The target is an ASCH domain-containing protein from the Patescibacteria group, or possibly one domain of it. Its binding site centres on the end of a helix bearing adjacent tyrosines, the charged loop that follows, and nearby strands and loops.

Target sequence: MKADISIGFASNLVPLILDGSKTLTYRIGDKYDFLQVGDEVDMRDSSNDKVFSKVKIVEKDYTIFKDLPTDKVGHEVYSSKEEQRATFEKYYGEVKDDDKILILGFTVIEKY

Starting design, a 76-residue minibinder: NNLSPAEQAERAALQERLARQRRELLTLIRRLKEYMPDDPVARRLIREYKEQIKELRRELRATGYQVPPAADDDDV

Co-folded model of the target and the binder:
């Protein structure tokens, strides 16, 4: 497990993070399990690998896919559970109702 | 770089096949980690599948496809 990894995002999400409208990210897998509330972490644009900000983690929760809201405040909205599953499957392959979802909440502390 | 409609369709079909193969390998890795986390054969398969995914990502990028970033960082 790498202690100094950055969190990657699609380029179209970068402005939403910087303006504060996106404050949550959802992840499957264990790559980010080491992050804790209070940690500072770099945010990276995955299209060019540029770090564009530093954030502080202010929330860490786990749920299962079935229970994940499609319209949680701080996250981009999905039009349906079916759309949410299709989006997750684009990133992760098959997603089951009981797959574990990490929810990280963050606030921007530095912009680059 | 002006592709004809037929060339665009061929590129899109290639992109879909490669993206599907990548998603299938990602599913296999996740199931191996979930069901066989300490099995040395599973760990070897995971490494092999990760190498195949790296190649698929290179091929997808070569076609202009934007590989989804947040769950598929290269530094794992």
């Amino acid at each position: 497990m790498k202690a100094d990894i950055s969190i990657g995002f699609a380029s179209n999400l970068v402005p939403l993070i910087l303006d504060g409208s996106k404050t949550l990210t959802y992840r499957i897998g264990d790559k980010y399990d080491f992050l804790q509330v209070g940690d500072e972490v770099d945010m990276r644009d995955s299209s060019n690998d540029k770090v564009f900000s530093k954030v502080k983690i202010v929330e860490k929760d786990y749920t299962i896919f079935k229970d994940l809201p499609t319209d949680k405040v701080g996250h981009e909205v999905y039009s349906s559970k079916e759309e949410q599953r299709a989006t997750f499957e684009k990133y992760y392959g098959e997603v089951k109702d009981d797959d574990k979802i990490l929810i990280l909440g963050f606030t921007v502390i530095e912009k680059y | 770089n002006n592709l004809s409609p037929a060339e665009q369709a061929e590129r899109a079909a290639l992109q879909e096949r490669l993206a599907r193969q990548r998603r299938e390998l990602l599913t296999l890795i996740r199931r191996l980690k979930e069901y066989m986390p300490d099995d040395p054969v599973a760990r070897r398969l995971i490494r092999e599948y990760k190498e195949q995914i790296k190649e698929l990502r290179r091929e997808l990028r070569a076609t202009g496809y934007q590989v989804p970033p947040a769950a598929d960082d290269d530094d794992v």

The binder's first helix lies along target residues Lys90 to Asp99, while its acidic tail reaches toward target Phe9, Lys31 and Ser46. All structures and binding changes described here are computed predictions, not experimental observations. Each variant is built on and compared with the reference, meaning the best design so far.

## Variant 1: positions 70 and 71

Q: In the binder's tail, Ala70 has no steady partner and Ala71 rests on target Tyr91. What does Ala70Phe + Ala71Pro do?

A: Predicted binding is about the same, so the starting design remains the reference. In a shifted pose, Pro71 lies against target Tyr91 and Tyr92, and its backbone hydrogen-bonds to target Arg27. Phe70 only grazes the surface.

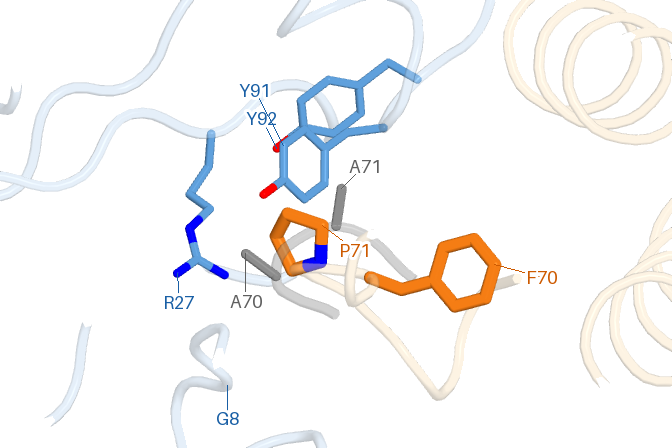
Ala70Phe + Ala71Pro near target Arg27, Tyr91 and Tyr92, with old side chains in gray, new ones in orange and target residues in blue. Throughout, dashed lines are the polar contacts of just the one model drawn; only those that persist from model to model count as bonds in the text.

## Variant 2: position 35

Q: Tyr35, in the binder's first helix, hydrogen-bonds to target Lys96. How does Tyr35Leu fare?

A: It performs much like the reference in silico and is not kept. Leu35 has no steady contact, and binder Glu34 loses its salt bridge to target Lys96, suggesting that these links contribute little.

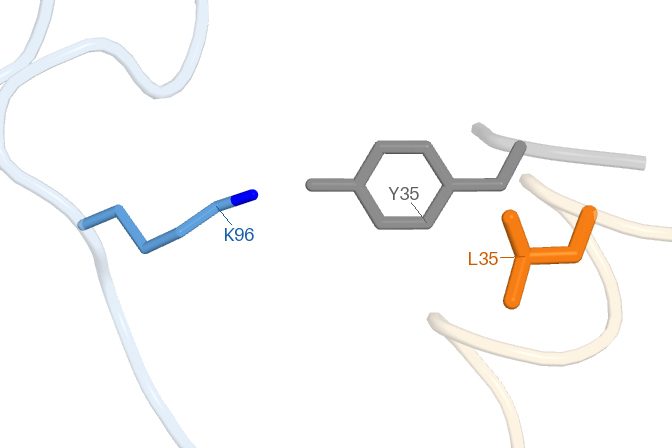
Tyr35Leu beside target Lys96.

## Variant 3: position 23

Q: Arg23, also in the binder's first helix, leans on target Lys90. What follows from Arg23Tyr?

A: This replacement is predicted to improve binding, and the variant becomes the reference. Tyr23 lies against target Glu89, Gly93 and Glu94. Glycine leaves the backbone exposed, which probably offers a good resting place for a flat ring.

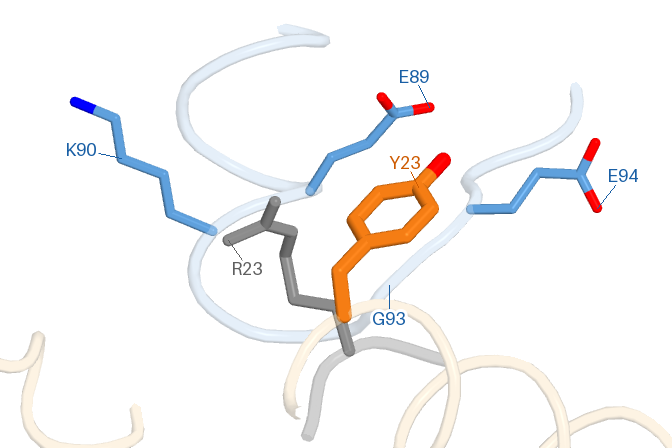
Arg23Tyr with target Glu89, Lys90, Gly93 and Glu94.

## Variant 4: position 22

Q: Neighbouring binder residue Arg22 hydrogen-bonds to the backbone of target Lys90. What is the effect of Arg22Leu?

A: Little change in binding is predicted, and the reference stands. Leu22 has no lasting contact, while binder Val76 settles against target Tyr92. The lost hydrogen bond may be dispensable here, or offset by that tail contact.

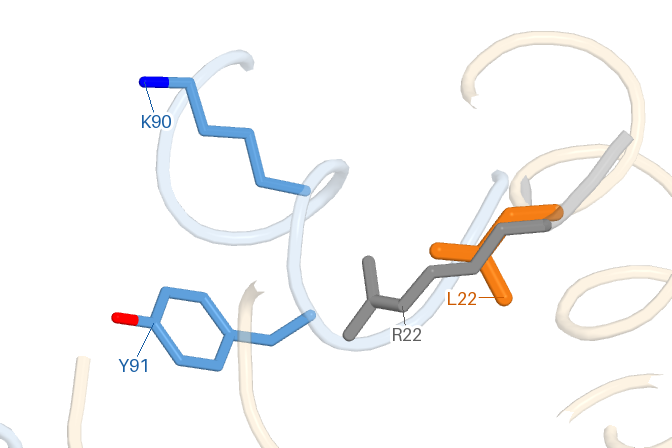
Arg22Leu near target Lys90 and Tyr91.

## Variant 5: position 26

Q: Leu26, in the binder's first helix, sits against target Tyr92. How does Leu26Lys compare?

A: It is predicted to bind about equally well and is not carried forward. Lys26 still meets target Tyr92 and adds a hydrogen bond to the backbone of target Tyr91. Its hydrocarbon stem may stand in for leucine, with the new bond bringing no evident net gain.

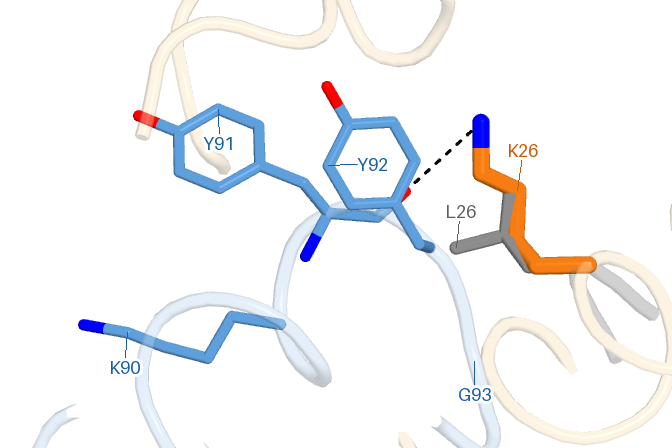
Leu26Lys with target residues Lys90 to Gly93.

## Variant 6: positions 31 and 68

Q: Arg31, in the binder's first helix, forms a salt bridge with target Glu94, and tail residue Pro68 touches target Lys90 and Tyr91. What happens with Arg31Gln + Pro68His?

A: The pair is predicted to impair binding and is dropped. Gln31 merely brushes target Glu94, as His68 does target Tyr91. Losing the charge pairing, the proline's packing or both could be responsible.

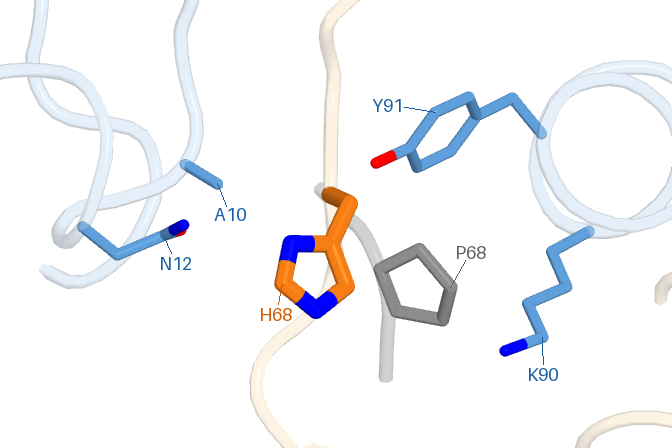
Pro68His near target Ala10, Asn12, Lys90 and Tyr91.

## Variant 7: positions 70 and 73

Q: In the binder's tail, Ala70 lacks a steady contact, while Asp73 forms salt bridges with target Lys31 and Arg44. What does Ala70Trp + Asp73Trp do?

A: The variant is predicted to bind more tightly and becomes the reference. The pose shifts, placing Trp70 against target Lys90 and Tyr91. Trp73 nestles among target Phe9, Arg27, Tyr91 and Tyr92, hydrogen-bonding to the last. Covering this aromatic patch plausibly outweighs the lost salt bridges, though neither replacement can be credited alone.

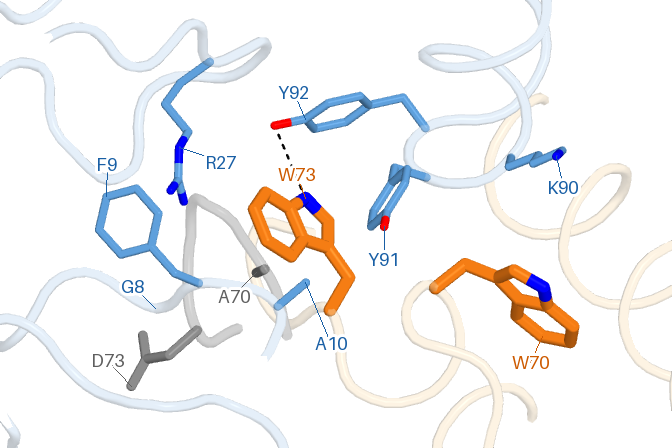
Ala70Trp + Asp73Trp with target Phe9, Arg27 and Lys90 to Tyr92, the old binder overlaid on the new pose.

## Variant 8: positions 27 and 31

Q: Binder Thr27 and Arg31 both hydrogen-bond to the backbone of target Glu94. Arg31 also pairs with that residue's charge and lies against the like-charged target Lys96. How does Thr27His + Arg31Glu fare?

A: It is predicted to bind far worse, so the reference stays. His27 hardly reaches target Glu94, and Glu31 has no steady partner. A negative charge probably suits this acidic loop poorly, but the histidine may share the blame.

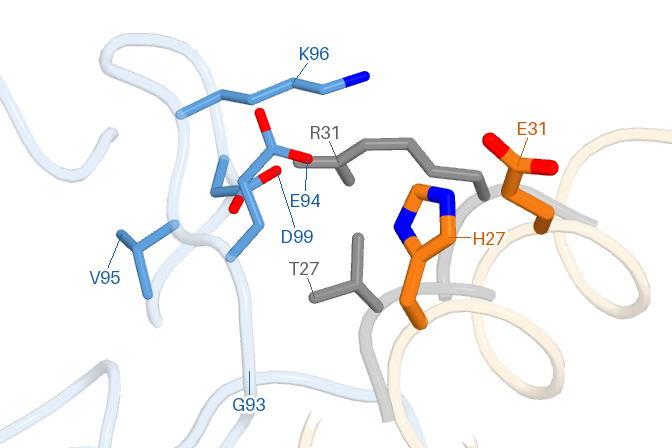
Thr27His + Arg31Glu facing target Glu94, Lys96 and Asp99.

## Variant 9: position 61

Q: Arg61, in the binder's second helix, hydrogen-bonds to the backbone of target Ser47. What follows from Arg61Gly?

A: The replacement is predicted to destabilize the complex greatly and is discarded. The bond disappears and the pose shifts, with binder Trp70 leaving target Lys90 for target Ala10. Beyond removing an anchor, flexible glycine may loosen the helix that leads into the tail.

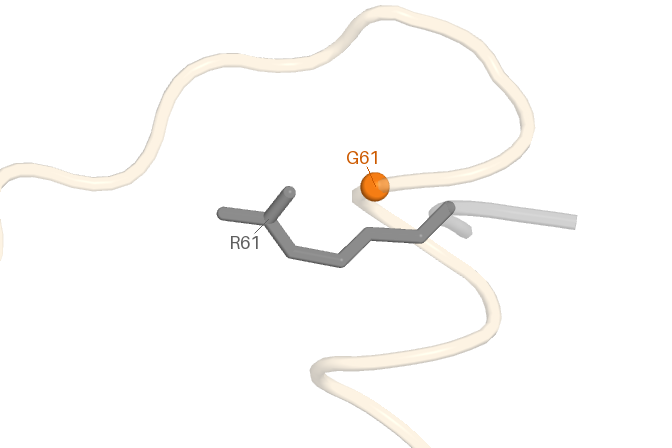
Arg61Gly with the old binder overlaid on the new pose and no target residue near enough to draw.

## Variant 10: position 26

Q: Binder Leu26 still rests on target Tyr92. What is the effect of Leu26Ile?

A: This variant outperforms the reference in silico and takes its place. Ile26 touches the same tyrosine, while binder Pro69 gains contact with target Ala10 and binder Asp75 loses a hydrogen bond to target Tyr32. The contacts do not clearly explain the gain, though branching nearer the backbone may fit better.

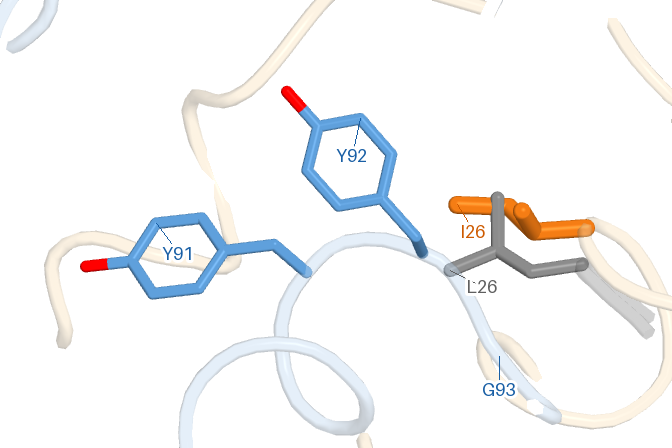
Leu26Ile beside target Tyr91, Tyr92 and Gly93.

## Variant 11: position 61

Q: Binder Arg61 retains its hydrogen bond to the backbone of target Ser47. How does Arg61Ala compare?

A: It is predicted to bind more weakly and is not kept. Ala61 makes no steady contact. Since alanine suits helices, the arginine side chain itself appears to matter, and glycine's larger penalty may reflect added flexibility.

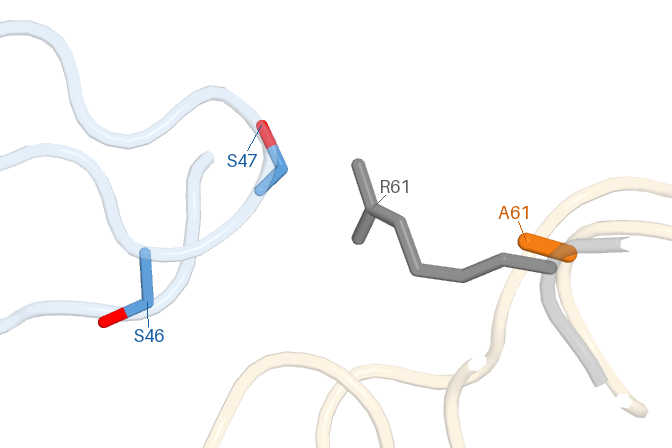
Arg61Ala near target Ser46 and Ser47.

## Variant 12: position 26

Q: Binder Ile26 lies against target Tyr92. What does Ile26Val do?

A: Predicted binding is essentially unchanged, and isoleucine stays. Val26 keeps the tyrosine contact. Both residues branch at the beta carbon, so that shape may count for more than length.

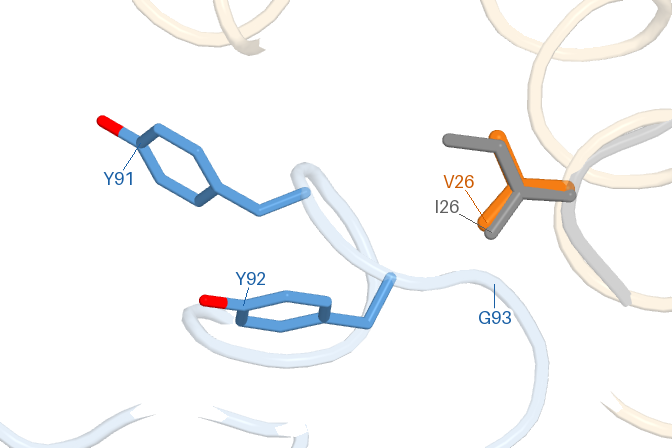
Ile26Val beside target Tyr91, Tyr92 and Gly93.

## Variant 13: position 57

Q: Arg57, in the binder's second helix, only skims target Ser46 and Asp49. What happens with Arg57Lys?

A: The variant underperforms in silico and is set aside. Lys57 finds no steady partner and the pose shifts, separating binder Arg61 from target Ser47 and binder Trp70 from target Lys90. Arginine's own light contacts explain little, but it may help position those other residues.

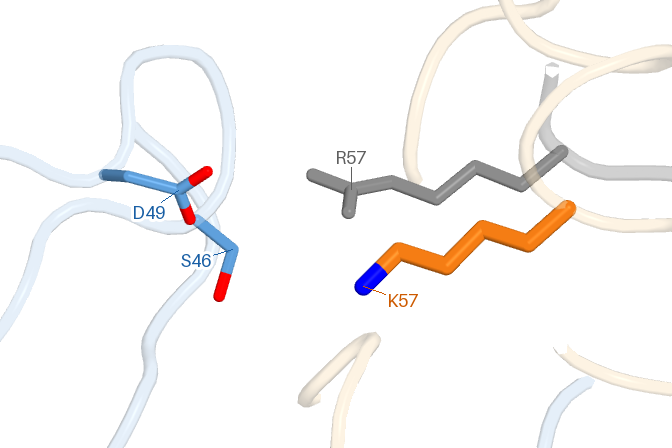
Arg57Lys near target Ser46 and Asp49.

## Variant 14: position 23

Q: Binder Tyr23 covers target Glu89, Gly93 and Glu94. How does Tyr23Leu fare?

A: It is predicted to impair binding severely, so tyrosine remains. Leu23 makes only glancing contacts, and binder Arg22 loses its hydrogen bonds to the backbone of target Lys90 and Tyr91. With both arginine and leucine trailing tyrosine, this surface seems to call for a broad ring.

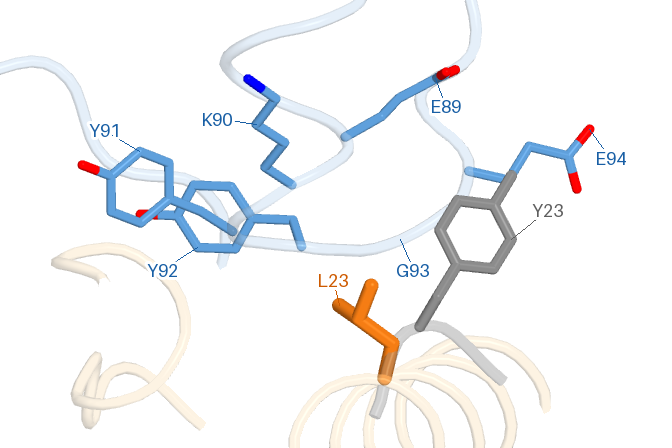
Tyr23Leu with target residues Glu89 to Glu94.

## Variant 15: positions 30 and 74

Q: Arg30, in the binder's first helix, touches target Ile28 and Tyr92, hydrogen-bonds to the target backbone at Tyr92 and Glu94, and pairs with target Asp99. Tail residue Asp74 forms salt bridges with target Lys31 and Arg44. What follows from Arg30Lys + Asp74Glu?

A: The variant is predicted to bind worse and is dropped. Lys30 keeps the polar links but loses the packing, and Glu74 has no steady contact. Either loss could matter, and preserving charge is apparently not enough.

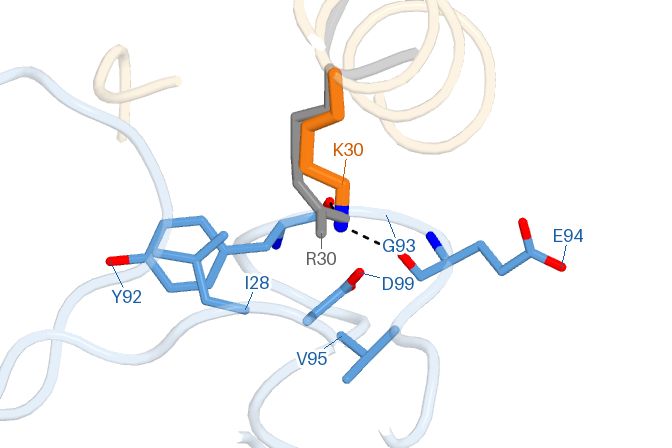
Arg30Lys with target Ile28, Tyr92, Glu94 and Asp99.

## Variant 16: positions 30 and 31

Q: Binder Arg30 and Arg31 both hydrogen-bond to the backbone of target Glu94 and form salt bridges with target Asp99. What is the effect of Arg30Gln + Arg31Tyr?

A: It underperforms by a wide margin in silico, and the reference holds. The binder cannot be placed reliably, so its new contacts are unknown. Removing both positive charges plausibly releases the target's acidic loop.

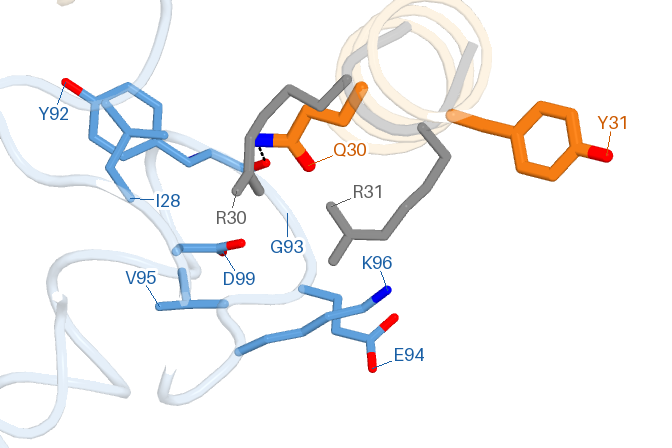
Arg30Gln + Arg31Tyr with target Ile28, Tyr92, Glu94 and Asp99.

## What the target wants

The best design overall carries Arg23Tyr + Leu26Ile + Ala70Trp + Asp73Trp. It is predicted to bind far better than the starting design, with a confidently modelled interface.

Final sequence: NNLSPAEQAERAALQERLARQRYELITLIRRLKEYMPDDPVARRLIREYKEQIKELRRELRATGYQVPPWADWDDV

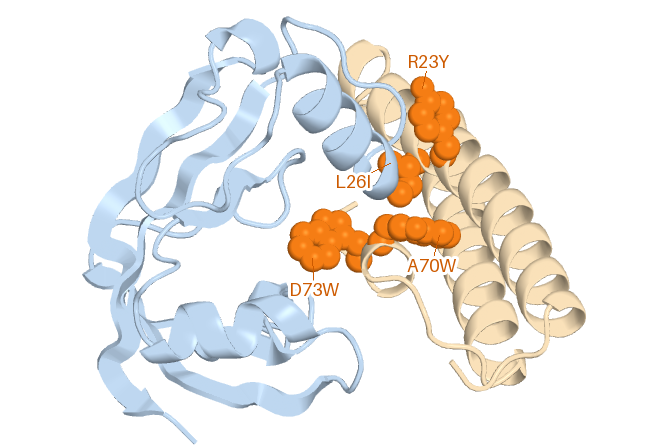
The final complex, with the target in pale blue, the binder in pale orange and side chains that differ from the start as orange spheres.

In the binder's first helix, the predictions favor tyrosine at position 23, over target Gly93, and a beta-branched hydrophobic residue at 26, against target Tyr92. They also favor keeping binder Thr27, Arg30 and Arg31 to engage the backbone and negative charges around target Glu94 and Asp99, although these residues are only varied in paired replacements.

Elsewhere in the binder, they favor arginines at 57 and 61, facing the target from Ser46 to Asp49, and the tryptophan pair at 70 and 73, covering the aromatic patch around target Tyr91. Binder positions 22 and 35 appear more tolerant, each accepting leucine.

For predicted binding, the changes to avoid are trading the ring at binder position 23 for leucine, stripping positive charge from 30 and 31, and cutting back the side chain at 61, especially to glycine. Lysine should not be assumed to stand in for arginine, since this site seems to depend on side-chain shape as well as charge.